# Changing a minibinder for alkyl hydroperoxide reductase subunit C

The target is alkyl hydroperoxide reductase subunit C from Palleronia, a member of a family of peroxide-reducing enzymes. The site is one face of a helix and the loops nearby, where a 73-residue minibinder sits in the model.

Target sequence: MRGDNRAFGERSVADEDAVPCVRVTDLFPDLWAESTQGSVELHDWAQGSYSIFFTHPSSYSPTAEVELVDLARHKDDFDALGCKVMGMSQSDPLTERMWIQELSEKHGLAIPFPIISDEDGRIAAICGLREQNEALDRPVAKTFILGPDLRIRAVQEYIHPVPRSAAELLRIVGLLKSARI

Starting binder: GIEALLQILKDNYDQLSGKSQSVYRFLAEMYPEVQARVAREGGPSDTTRNLLAHIENMLRKQKAKLEERLANQ

Predicted starting complex, target first:
């Protein structure tokens, strides 16, 4: 009976495991993925620092270009706060690497953040994006602000094409850090 | 094509700016990876075809920068 998990209707629960529970105070789920800067494990990468995990729908998104360039222009400000930044999209790793190189050339600056590839949408499902995108005829962009303990301090949700602001993220992290939260 | 553009930049590597040298190295490493994907797909998918177009476009930009530098010598 070592297959007994299958005999107890584990199947019906698995069909609903795409519904996320990532809210403020939750421990952000660990993930292992390919990024524009190599393989990454989120908890290992983020542990001990404030960090920002942000999603965008795909490579070559005009809104995501604006957001990535904005973040890159504020790199020194994020560094001063000890805050790391990581992105994600459902584009494949080669496409993401090419896009980041093109953005760097177009804007004359490095894009210094890893962007993970979630081709199969598994991480998007964990983050709740699958259901939100289905409910709206537009992509939703999410940002998670994590504390040094990997627990979620803030969640932002923006409907495409409203761009997120690096200055707003810096304001929030600065306040959290100042309050030692 | 892409191979000819890569060869031009390779032959003139020392005449490229440091930034153009970095872009050349990236594209020279990227192109074989994309070609391997074409082989696995049995011909390029739409996504892979778009990748090839992006590589070619960036190579053409680096070639234009090279020509400008040589003209200013």
């Amino acid at each position: 009976m070592r297959g007994d998990n299958r005999a107890f209707g584990e199947r019906s629960v698995a069909d609903e495991d795409a519904v996320p529970c990532v809210r403020v105070t939750d421990l952000f789920p660990d993930l292992w993925a390919e990024s524009t800067q190599g393989s990454v494990e989120l908890h290992d990468w983020a542990q001990g620092s404030y960090s920002i995990f942000f999603t965008h729908p795909s490579s070559y998104s005009p809104t995501a270009e604006v957001e990535l360039v904005d973040l890159a222009r504020h790199k020194d400000d994020f560094d001063a706060l000890g805050c790391k930044v990581m992105g994600m999209s459902q584009s494949d790793p080669l496409t993401e690497r090419m896009w980041i190189q093109e953005l760097s050339e177009k804007h004359g600056l490095a894009i210094p953040f890893p962007i993970i590839s979630d081709e199969d949408g598994r991480i998007a499902a964990i983050c709740g994006l699958r259901e939100q995108n289905e409910a709206l005829d537009r992509p939703v962009a999410k940002t998670f602000i994590l504390g040094p303990d990997l627990r979620i301090r803030a969640v932002q949700e923006y409907i495409h094409p409203v761009p997120r602001s690096a200055a707003e993220l810096l304001r929030i992290v600065g306040l959290l850090k100042s309050a030692r939260i | 094509g892409i191979e000819a553009l890569l060869q031009i930049l390779k032959d003139n590597y020392d005449q490229l700016s440091g930034k153009s040298q970095s872009v050349y190295r990236f594209l020279a490493e990227m192109y074989p990876e994309v070609q391997a994907r074409v082989a696995r797909e049995g011909g390029p998918s739409d996504t892979t075809r778009n990748l090839l177009a992006h590589i070619e476009n960036m190579l053409r930009k680096q070639k234009a920068k090279l020509e400008e530098r040589l003209a200013n010598q």

All structures and verdicts here come from computed predictions, with no affinity measured.

The target offers a nonpolar patch at Leu94 and Met98, with Thr95, Gln101 and Tyr60 close by. Around it lie the positive Arg97 and the negative Asp92, Glu102 and Glu105. The binder meets this surface with its second and third helices. Each step changes the parent, meaning the best design so far, and is compared with it.

1. What does changing Phe26 to Tyr do? This ring, on the binder's second helix, rests against the target's Arg97, Met98 and Gln101. The variant is a far poorer predicted binder, so the parent stays. No reliable bound structure emerges. Tyrosine adds only a hydroxyl, which may be hard to accommodate where the ring is enclosed.

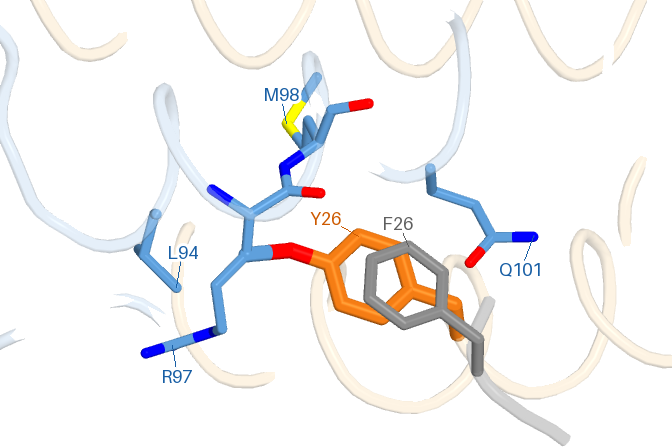
Phe26 to Tyr beside target Leu94, Arg97, Met98 and Gln101, with the old side chain gray, the new one orange and target residues blue. Only one of the repeated predictions is pictured each time, with dashes for its possible hydrogen bonds; the text counts only contacts that most of the models share.

2. How do Gln15 to Asp, Val23 to Leu, Ile55 to Thr and Gln62 to Val fare together? Gln15, on the first helix, has no lasting target contact. Val23 grazes the target's Gln101 and Glu105, Gln62 grazes Glu105, and Ile55 sits against Met98. The set is expected to reduce affinity and is dropped. Leu23 fits closer to Gln101 and Glu105, but Thr55 hardly reaches Met98 and Val62 loses touch. The binder's His54 also slips off Met98, and its Met58 off Glu105. Thinner cover over Met98 may outweigh the gain.

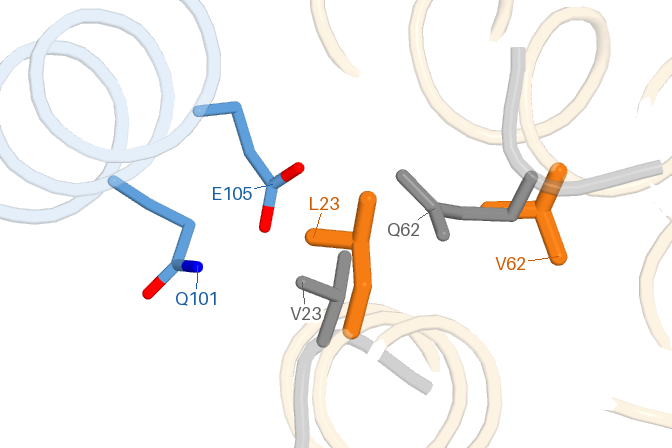
Val23 to Leu and Gln62 to Val, with target Gln101 and Glu105.

3. Does the charge reversal Lys19 to Glu matter? This second-helix lysine only brushes the target's Glu105 and Gly108. Predicted binding is essentially unchanged, and the parent is kept. Glu19 still skims Glu105, probably too loosely for charge to count for much. Elsewhere, the binder's Arg37 settles against the target's Asp92 and forms a salt bridge with Glu119, to no net benefit.

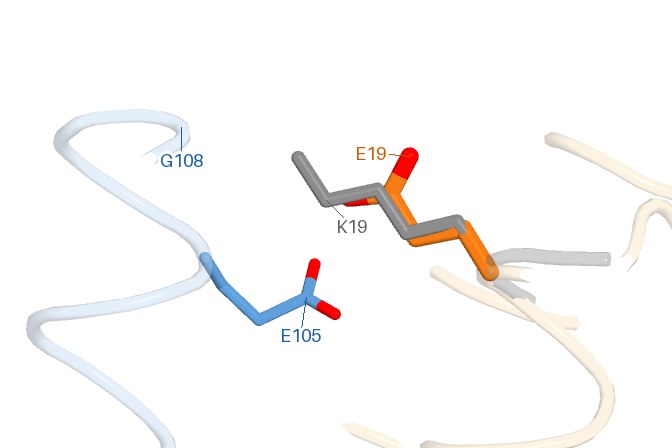
Lys19 to Glu, with target Glu105 and Gly108.

4. What about Phe26 to Met, Leu51 to Phe, Met58 to Phe and Lys65 to Glu? Phe26 covers the target's Arg97, Met98 and Gln101. On the binder's third helix, Leu51 meets Leu94, Thr95 and Met98, Met58 lies along Met98, Gln101, Glu102 and Glu105, and Lys65 pairs with Glu105. The combination is predicted to be severely damaging and is discarded. The model cannot place it with confidence. Reshaped packing and a new acid near Glu105 are both plausible causes.

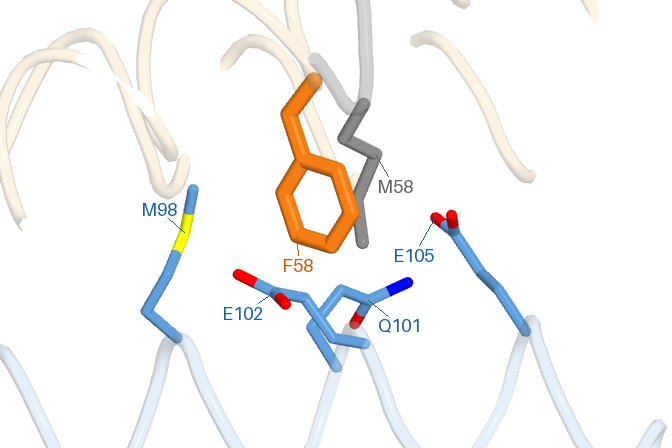
Met58 to Phe, with target Met98, Gln101, Glu102 and Glu105.

5. What comes of Phe26 to Tyr, Glu33 to Pro, Leu51 to Asp and His54 to Tyr? Phe26 and Leu51 both cover the target's Met98, while Glu33 touches Leu94 and pairs with Arg97. His54 contacts Tyr60 and Met98 and hydrogen bonds to Glu102. Expected affinity falls sharply, leaving the parent in place. There is no trustworthy complex to inspect. Tyr26 was damaging alone, and proline within a helix and aspartate on a nonpolar patch could add to the trouble.

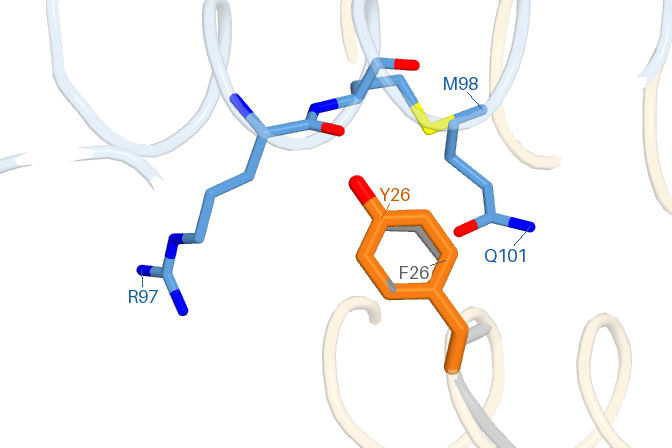
Phe26 to Tyr overlaid on the parent's pose, with target Arg97, Met98 and Gln101.

6. What happens with His54 to Arg alone? The third-helix histidine lies against the target's Tyr60, Met98 and Glu102, with a hydrogen bond to the last. This change is expected to enhance affinity, and the variant becomes the parent. Arg54 keeps Tyr60 and Met98 and forms a salt bridge with Glu102. Its long stem and positive tip seem well matched to an acid bordering a nonpolar patch. The binder's Met58 and Lys65 lose their hold on the target's Glu105, while Arg37 gains the same contacts that brought no net benefit in step 3.

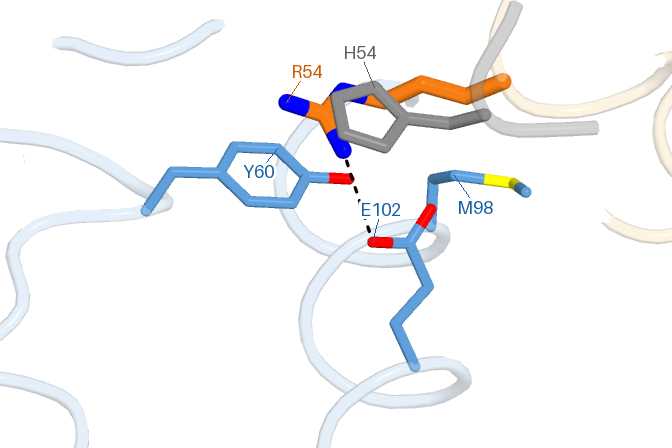
His54 to Arg, with target Tyr60, Met98 and Glu102.

7. How does the second helix take Leu27 to Tyr, Glu29 to Trp, Glu33 to Asp and Val34 to Tyr? In this parent, Leu27 lightly touches the target's Met98, and Val34 its Leu94. Both glutamates pair with Arg97, and Glu33 also leans on Leu94. The result is a much poorer predicted binder and is set aside. Its position on the target is uncertain. The large rings may crowd the interface, and the shorter aspartate may struggle to reach Arg97.

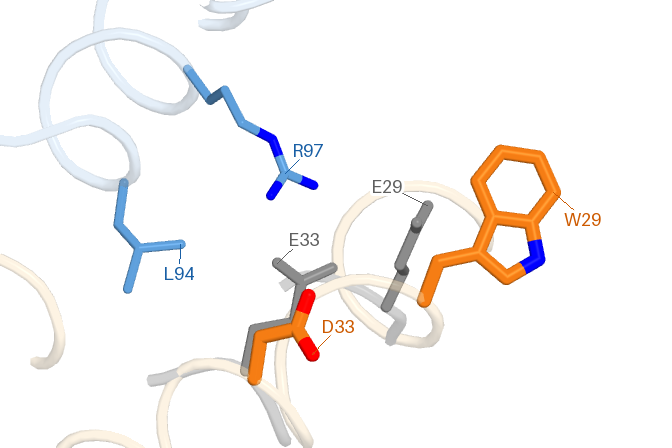
Glu29 to Trp and Glu33 to Asp overlaid on the parent's pose, with target Leu94 and Arg97.

8. What is the effect of Glu29 to Ser, Met30 to Phe, Gln62 to Val and Lys65 to Arg? Glu29 pairs with the target's Arg97, and Met30 rests on Leu94, Arg97 and Met98. Gln62 and Lys65 have no stable target contact in this parent. The set is predicted to be advantageous, and all four changes enter the new parent. Phe30 covers the same residues with a broader, stiffer side chain, and Arg65 restores a salt bridge to Glu105. Ser29 and Val62 make no lasting contact, and the binder's Arg37 gives up its recent gains. The ring and the restored bridge may both help, but neither is tested alone.

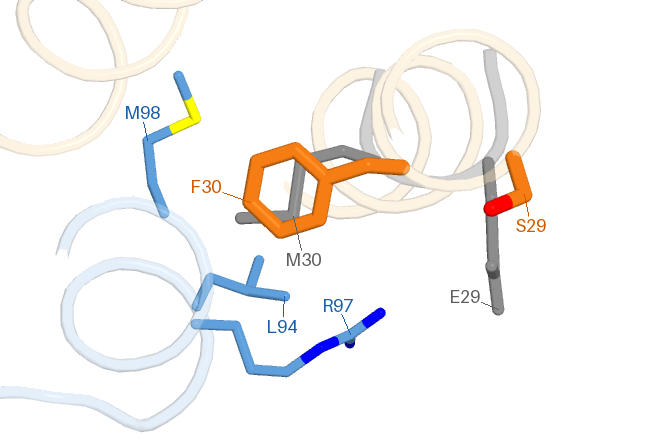
Met30 to Phe and Glu29 to Ser, with target Leu94, Arg97 and Met98.

9. What does Arg54 to Phe do? The arginine touches the target's Tyr60 and Met98 and bridges to Glu102. The swap is expected to reduce affinity greatly, so Arg54 stays. Phe54 lies against Met98, Gln101 and Glu102, but leaves Tyr60 and cannot form a salt bridge. The binder's Phe26 and Leu27 also come off Met98, and Val23 off Glu105. Nonpolar bulk apparently cannot replace a polar partner for Glu102.

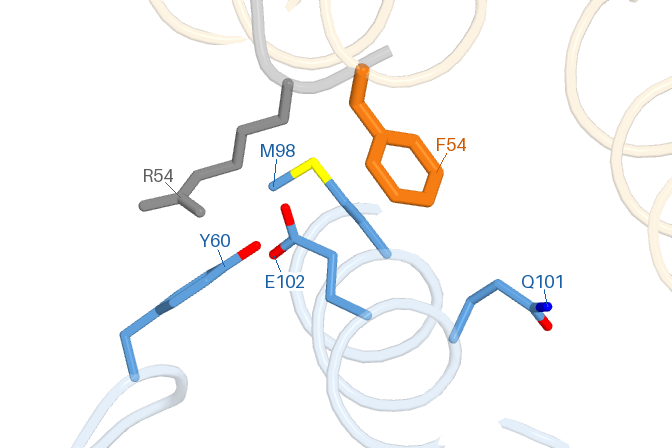
Arg54 to Phe, with target Tyr60, Met98, Gln101 and Glu102.

10. How about Leu51 to Met? The leucine nestles against the target's Leu94, Thr95 and Met98. This is predicted to be highly damaging, and the parent stands. Met51 keeps Leu94 and Thr95 but loses Met98. Although both side chains are nonpolar, leucine's branched end probably fills this spot better than a flexible, unbranched chain.

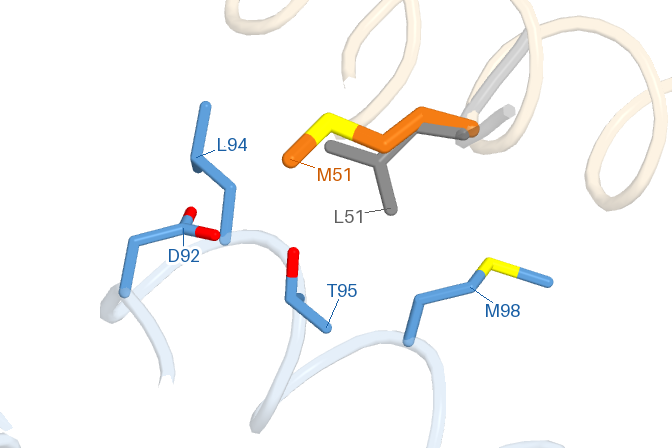
Leu51 to Met, with target Asp92, Leu94, Thr95 and Met98.

11. What follows from Phe26 to Ile, Arg37 to Met, Leu51 to Asn and Arg54 to Tyr? Phe26 now rests on the target's Met98 and Gln101, and Leu51 on Leu94, Thr95 and Met98. Arg37 touches Leu94 and pairs with Asp92, while Arg54 pairs with Glu102. Predicted binding is far weaker, and nothing is kept. No convincing docked arrangement appears. Removing both positive charges while disturbing the cover over Met98 is a likely explanation.

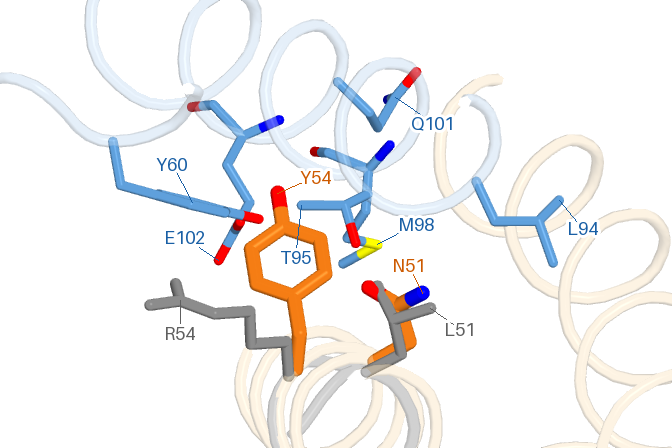
Arg54 to Tyr and Leu51 to Asn overlaid on the parent's pose, with target Tyr60, Leu94, Thr95, Met98, Gln101 and Glu102.

12. Where do Phe26 to Leu, Glu33 to Arg, Val34 to Thr and Met58 to Asn lead? Phe26 and Met58 share the target's Met98 and Gln101, with Met58 extending to Glu102 and Glu105. Glu33 pairs with Arg97, and Val34 grazes Leu94. A large loss of affinity is expected, so the parent remains. The binding arrangement is unresolved. Arg33 could repel the target's Arg97, and the smaller residues at 26 and 58 could leave gaps.

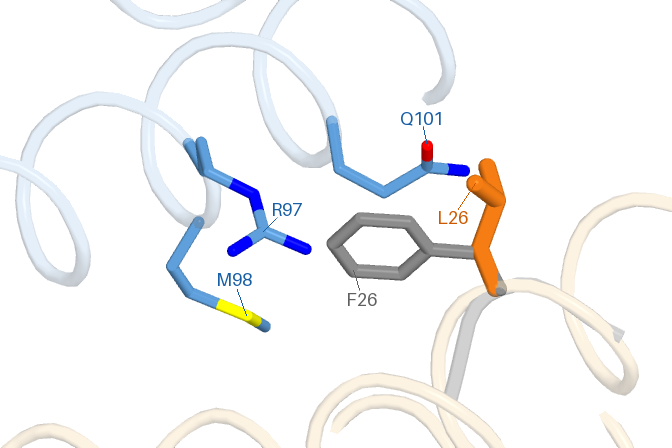
Phe26 to Leu overlaid on the parent's pose, with target Arg97, Met98 and Gln101.

13. And Lys19 to Ala, Phe30 to Glu, Arg54 to Lys and Met58 to Ile? Lys19 now forms a salt bridge with the target's Glu105, as Arg54 does with Glu102. Phe30 covers Leu94, Arg97 and Met98, and Met58 runs from Met98 to Glu105. This much poorer predicted binder is not taken forward. It has no dependable pose. A charge on the nonpolar patch at position 30 is one suspect, and the step cannot show whether lysine alone would serve at 54.

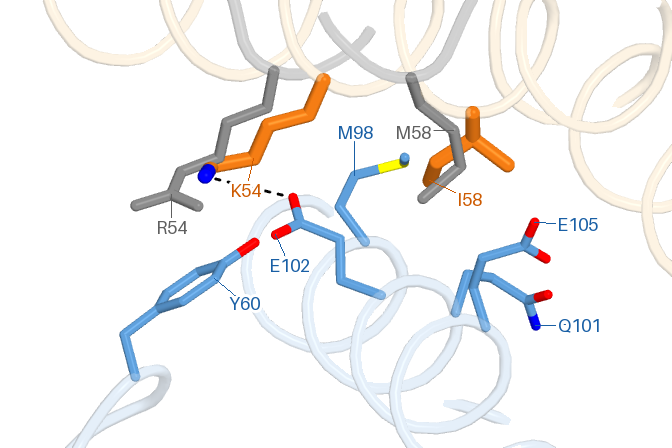
Met58 to Ile and Arg54 to Lys, with target Tyr60, Met98, Gln101, Glu102 and Glu105.

14. What do Val23 to Lys, Phe30 to Asp, Arg37 to Tyr and Leu51 to Val bring? Val23 sits against the target's Glu105, and Arg37 pairs with Asp92. Phe30 and Leu51 both cover Leu94 and Met98. The changes are predicted to be very damaging and are left behind. The model finds no clear fit. Aspartate and the shorter valine would probably cover the nonpolar patch poorly, and tyrosine has no charge to offer Asp92.

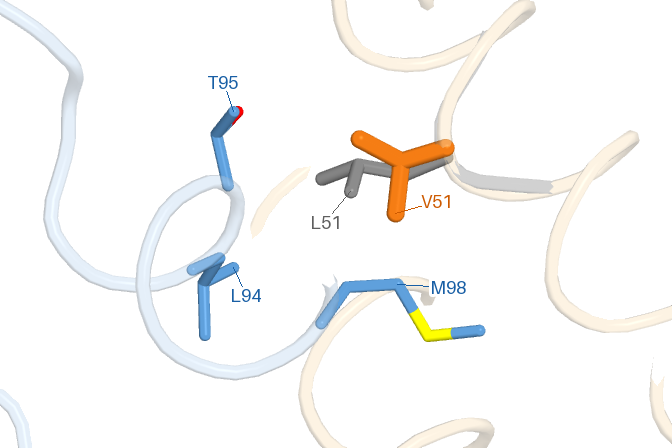
Leu51 to Val overlaid on the parent's pose, with target Leu94, Thr95 and Met98.

15. How do Phe26 to Tyr, Arg37 to Asn, Ile55 to Val and Met58 to Arg play out? Phe26 and Met58 both lie on the target's Met98 and Gln101, Ile55 just reaches Met98, and Arg37 contacts Asp92 and Leu94. The set is expected to reduce affinity steeply, and the parent holds. Arg58 touches Glu102 and pairs with Glu105, but the binder's Arg65 loses its own bridge there. Asn37 loses Asp92, and Val55 still only skims Met98. Tyr26, Arg58 and the unchanged Leu51 all miss Met98, suggesting that a new salt bridge cannot make up for uncovering it.

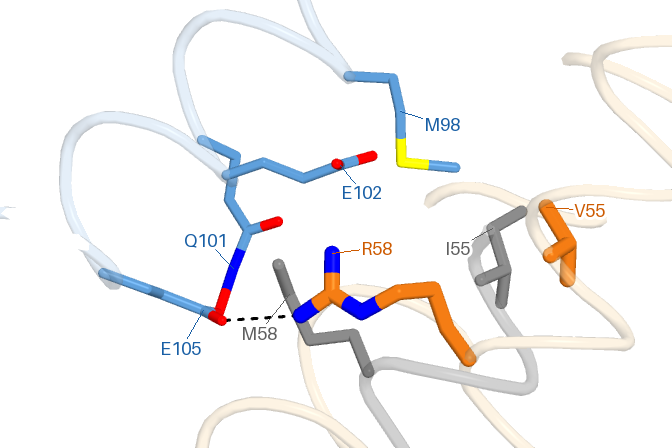
Met58 to Arg and Ile55 to Val, with target Met98, Gln101, Glu102 and Glu105.

16. What of Val23 to Ile, Phe26 to Tyr, Arg54 to Asn and Met58 to Ile? Val23 contacts the target's Glu105, the other three all touch Met98, and Arg54 also pairs with Glu102. The variant is a far poorer predicted binder and is passed over. Its placement is too uncertain to read contacts from. Tyr26 is again a suspect, along with the short, uncharged Asn54.

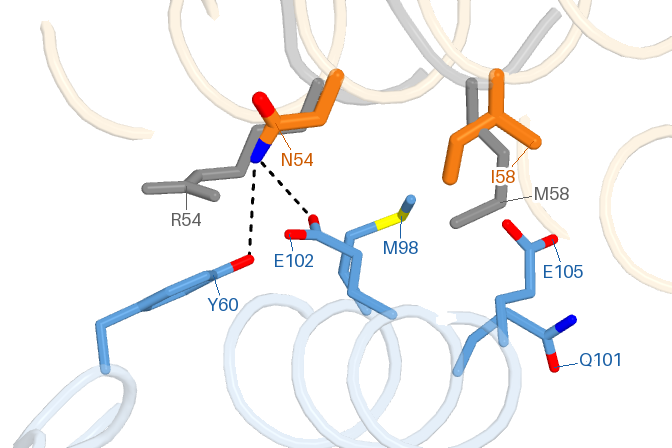
Arg54 to Asn and Met58 to Ile, with target Tyr60, Met98, Gln101, Glu102 and Glu105.

17. What happens on changing Arg54 to Glu? The arginine spans the target's Tyr60, Met98 and Glu102, forming a salt bridge with the glutamate. The reversal is predicted to be strongly damaging, so the parent is retained. Glu54 still touches Met98 and Glu102, but loses Tyr60 and brings negative charges together. Repulsion has likely replaced attraction.

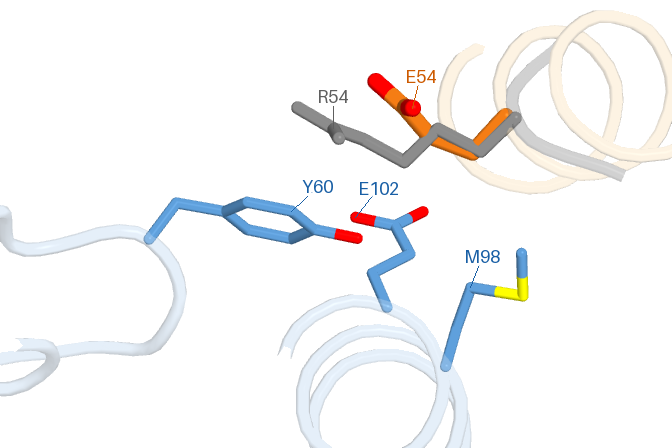
Arg54 to Glu, with target Tyr60, Met98 and Glu102.

The best design overall comes from step 8. It carries His54 to Arg, Glu29 to Ser, Met30 to Phe, Gln62 to Val and Lys65 to Arg. It is a far better predicted binder than the start, with a confidently modelled interface.

Final binder: GIEALLQILKDNYDQLSGKSQSVYRFLASFYPEVQARVAREGGPSDTTRNLLARIENMLRKVKARLEERLANQ

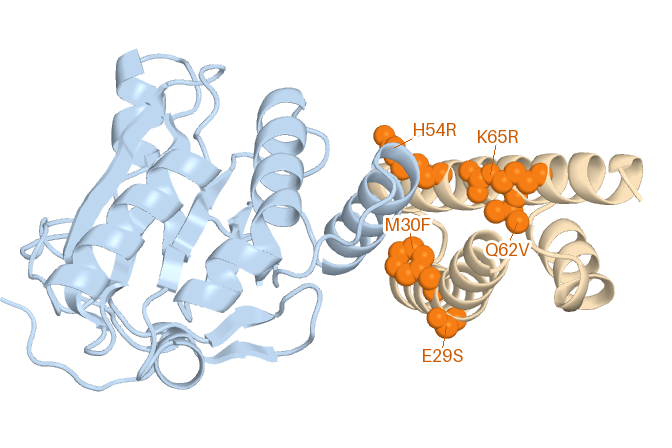
The final complex, with the target pale blue, the binder pale orange and the side chains that differ from the start as orange spheres.

The predictions favor close nonpolar cover over the target's Met98 and Leu94, supplied by the binder's Phe26, Leu27, Phe30, Leu51 and Met58. Shape matters here, since even Phe26 to Tyr or Leu51 to Met alone is expected to cost much affinity.

Around that patch, they favor complementary charges. The clearest case is binder position 54, where arginine reaches the target's Glu102 while touching Tyr60 and Met98. It comes out ahead of histidine and far ahead of phenylalanine or glutamate. The binder's Arg37 pairs with the target's Asp92, Glu33 with Arg97, and Lys19 and Arg65 with Glu105, though the individual value of these pairs is less certain.

The predictions argue against uncovering the target's Met98 or placing an acid beside its Glu102. More tentatively, because such changes appear only in combinations, they discourage polar or charged side chains at binder positions 30, 51 and 58.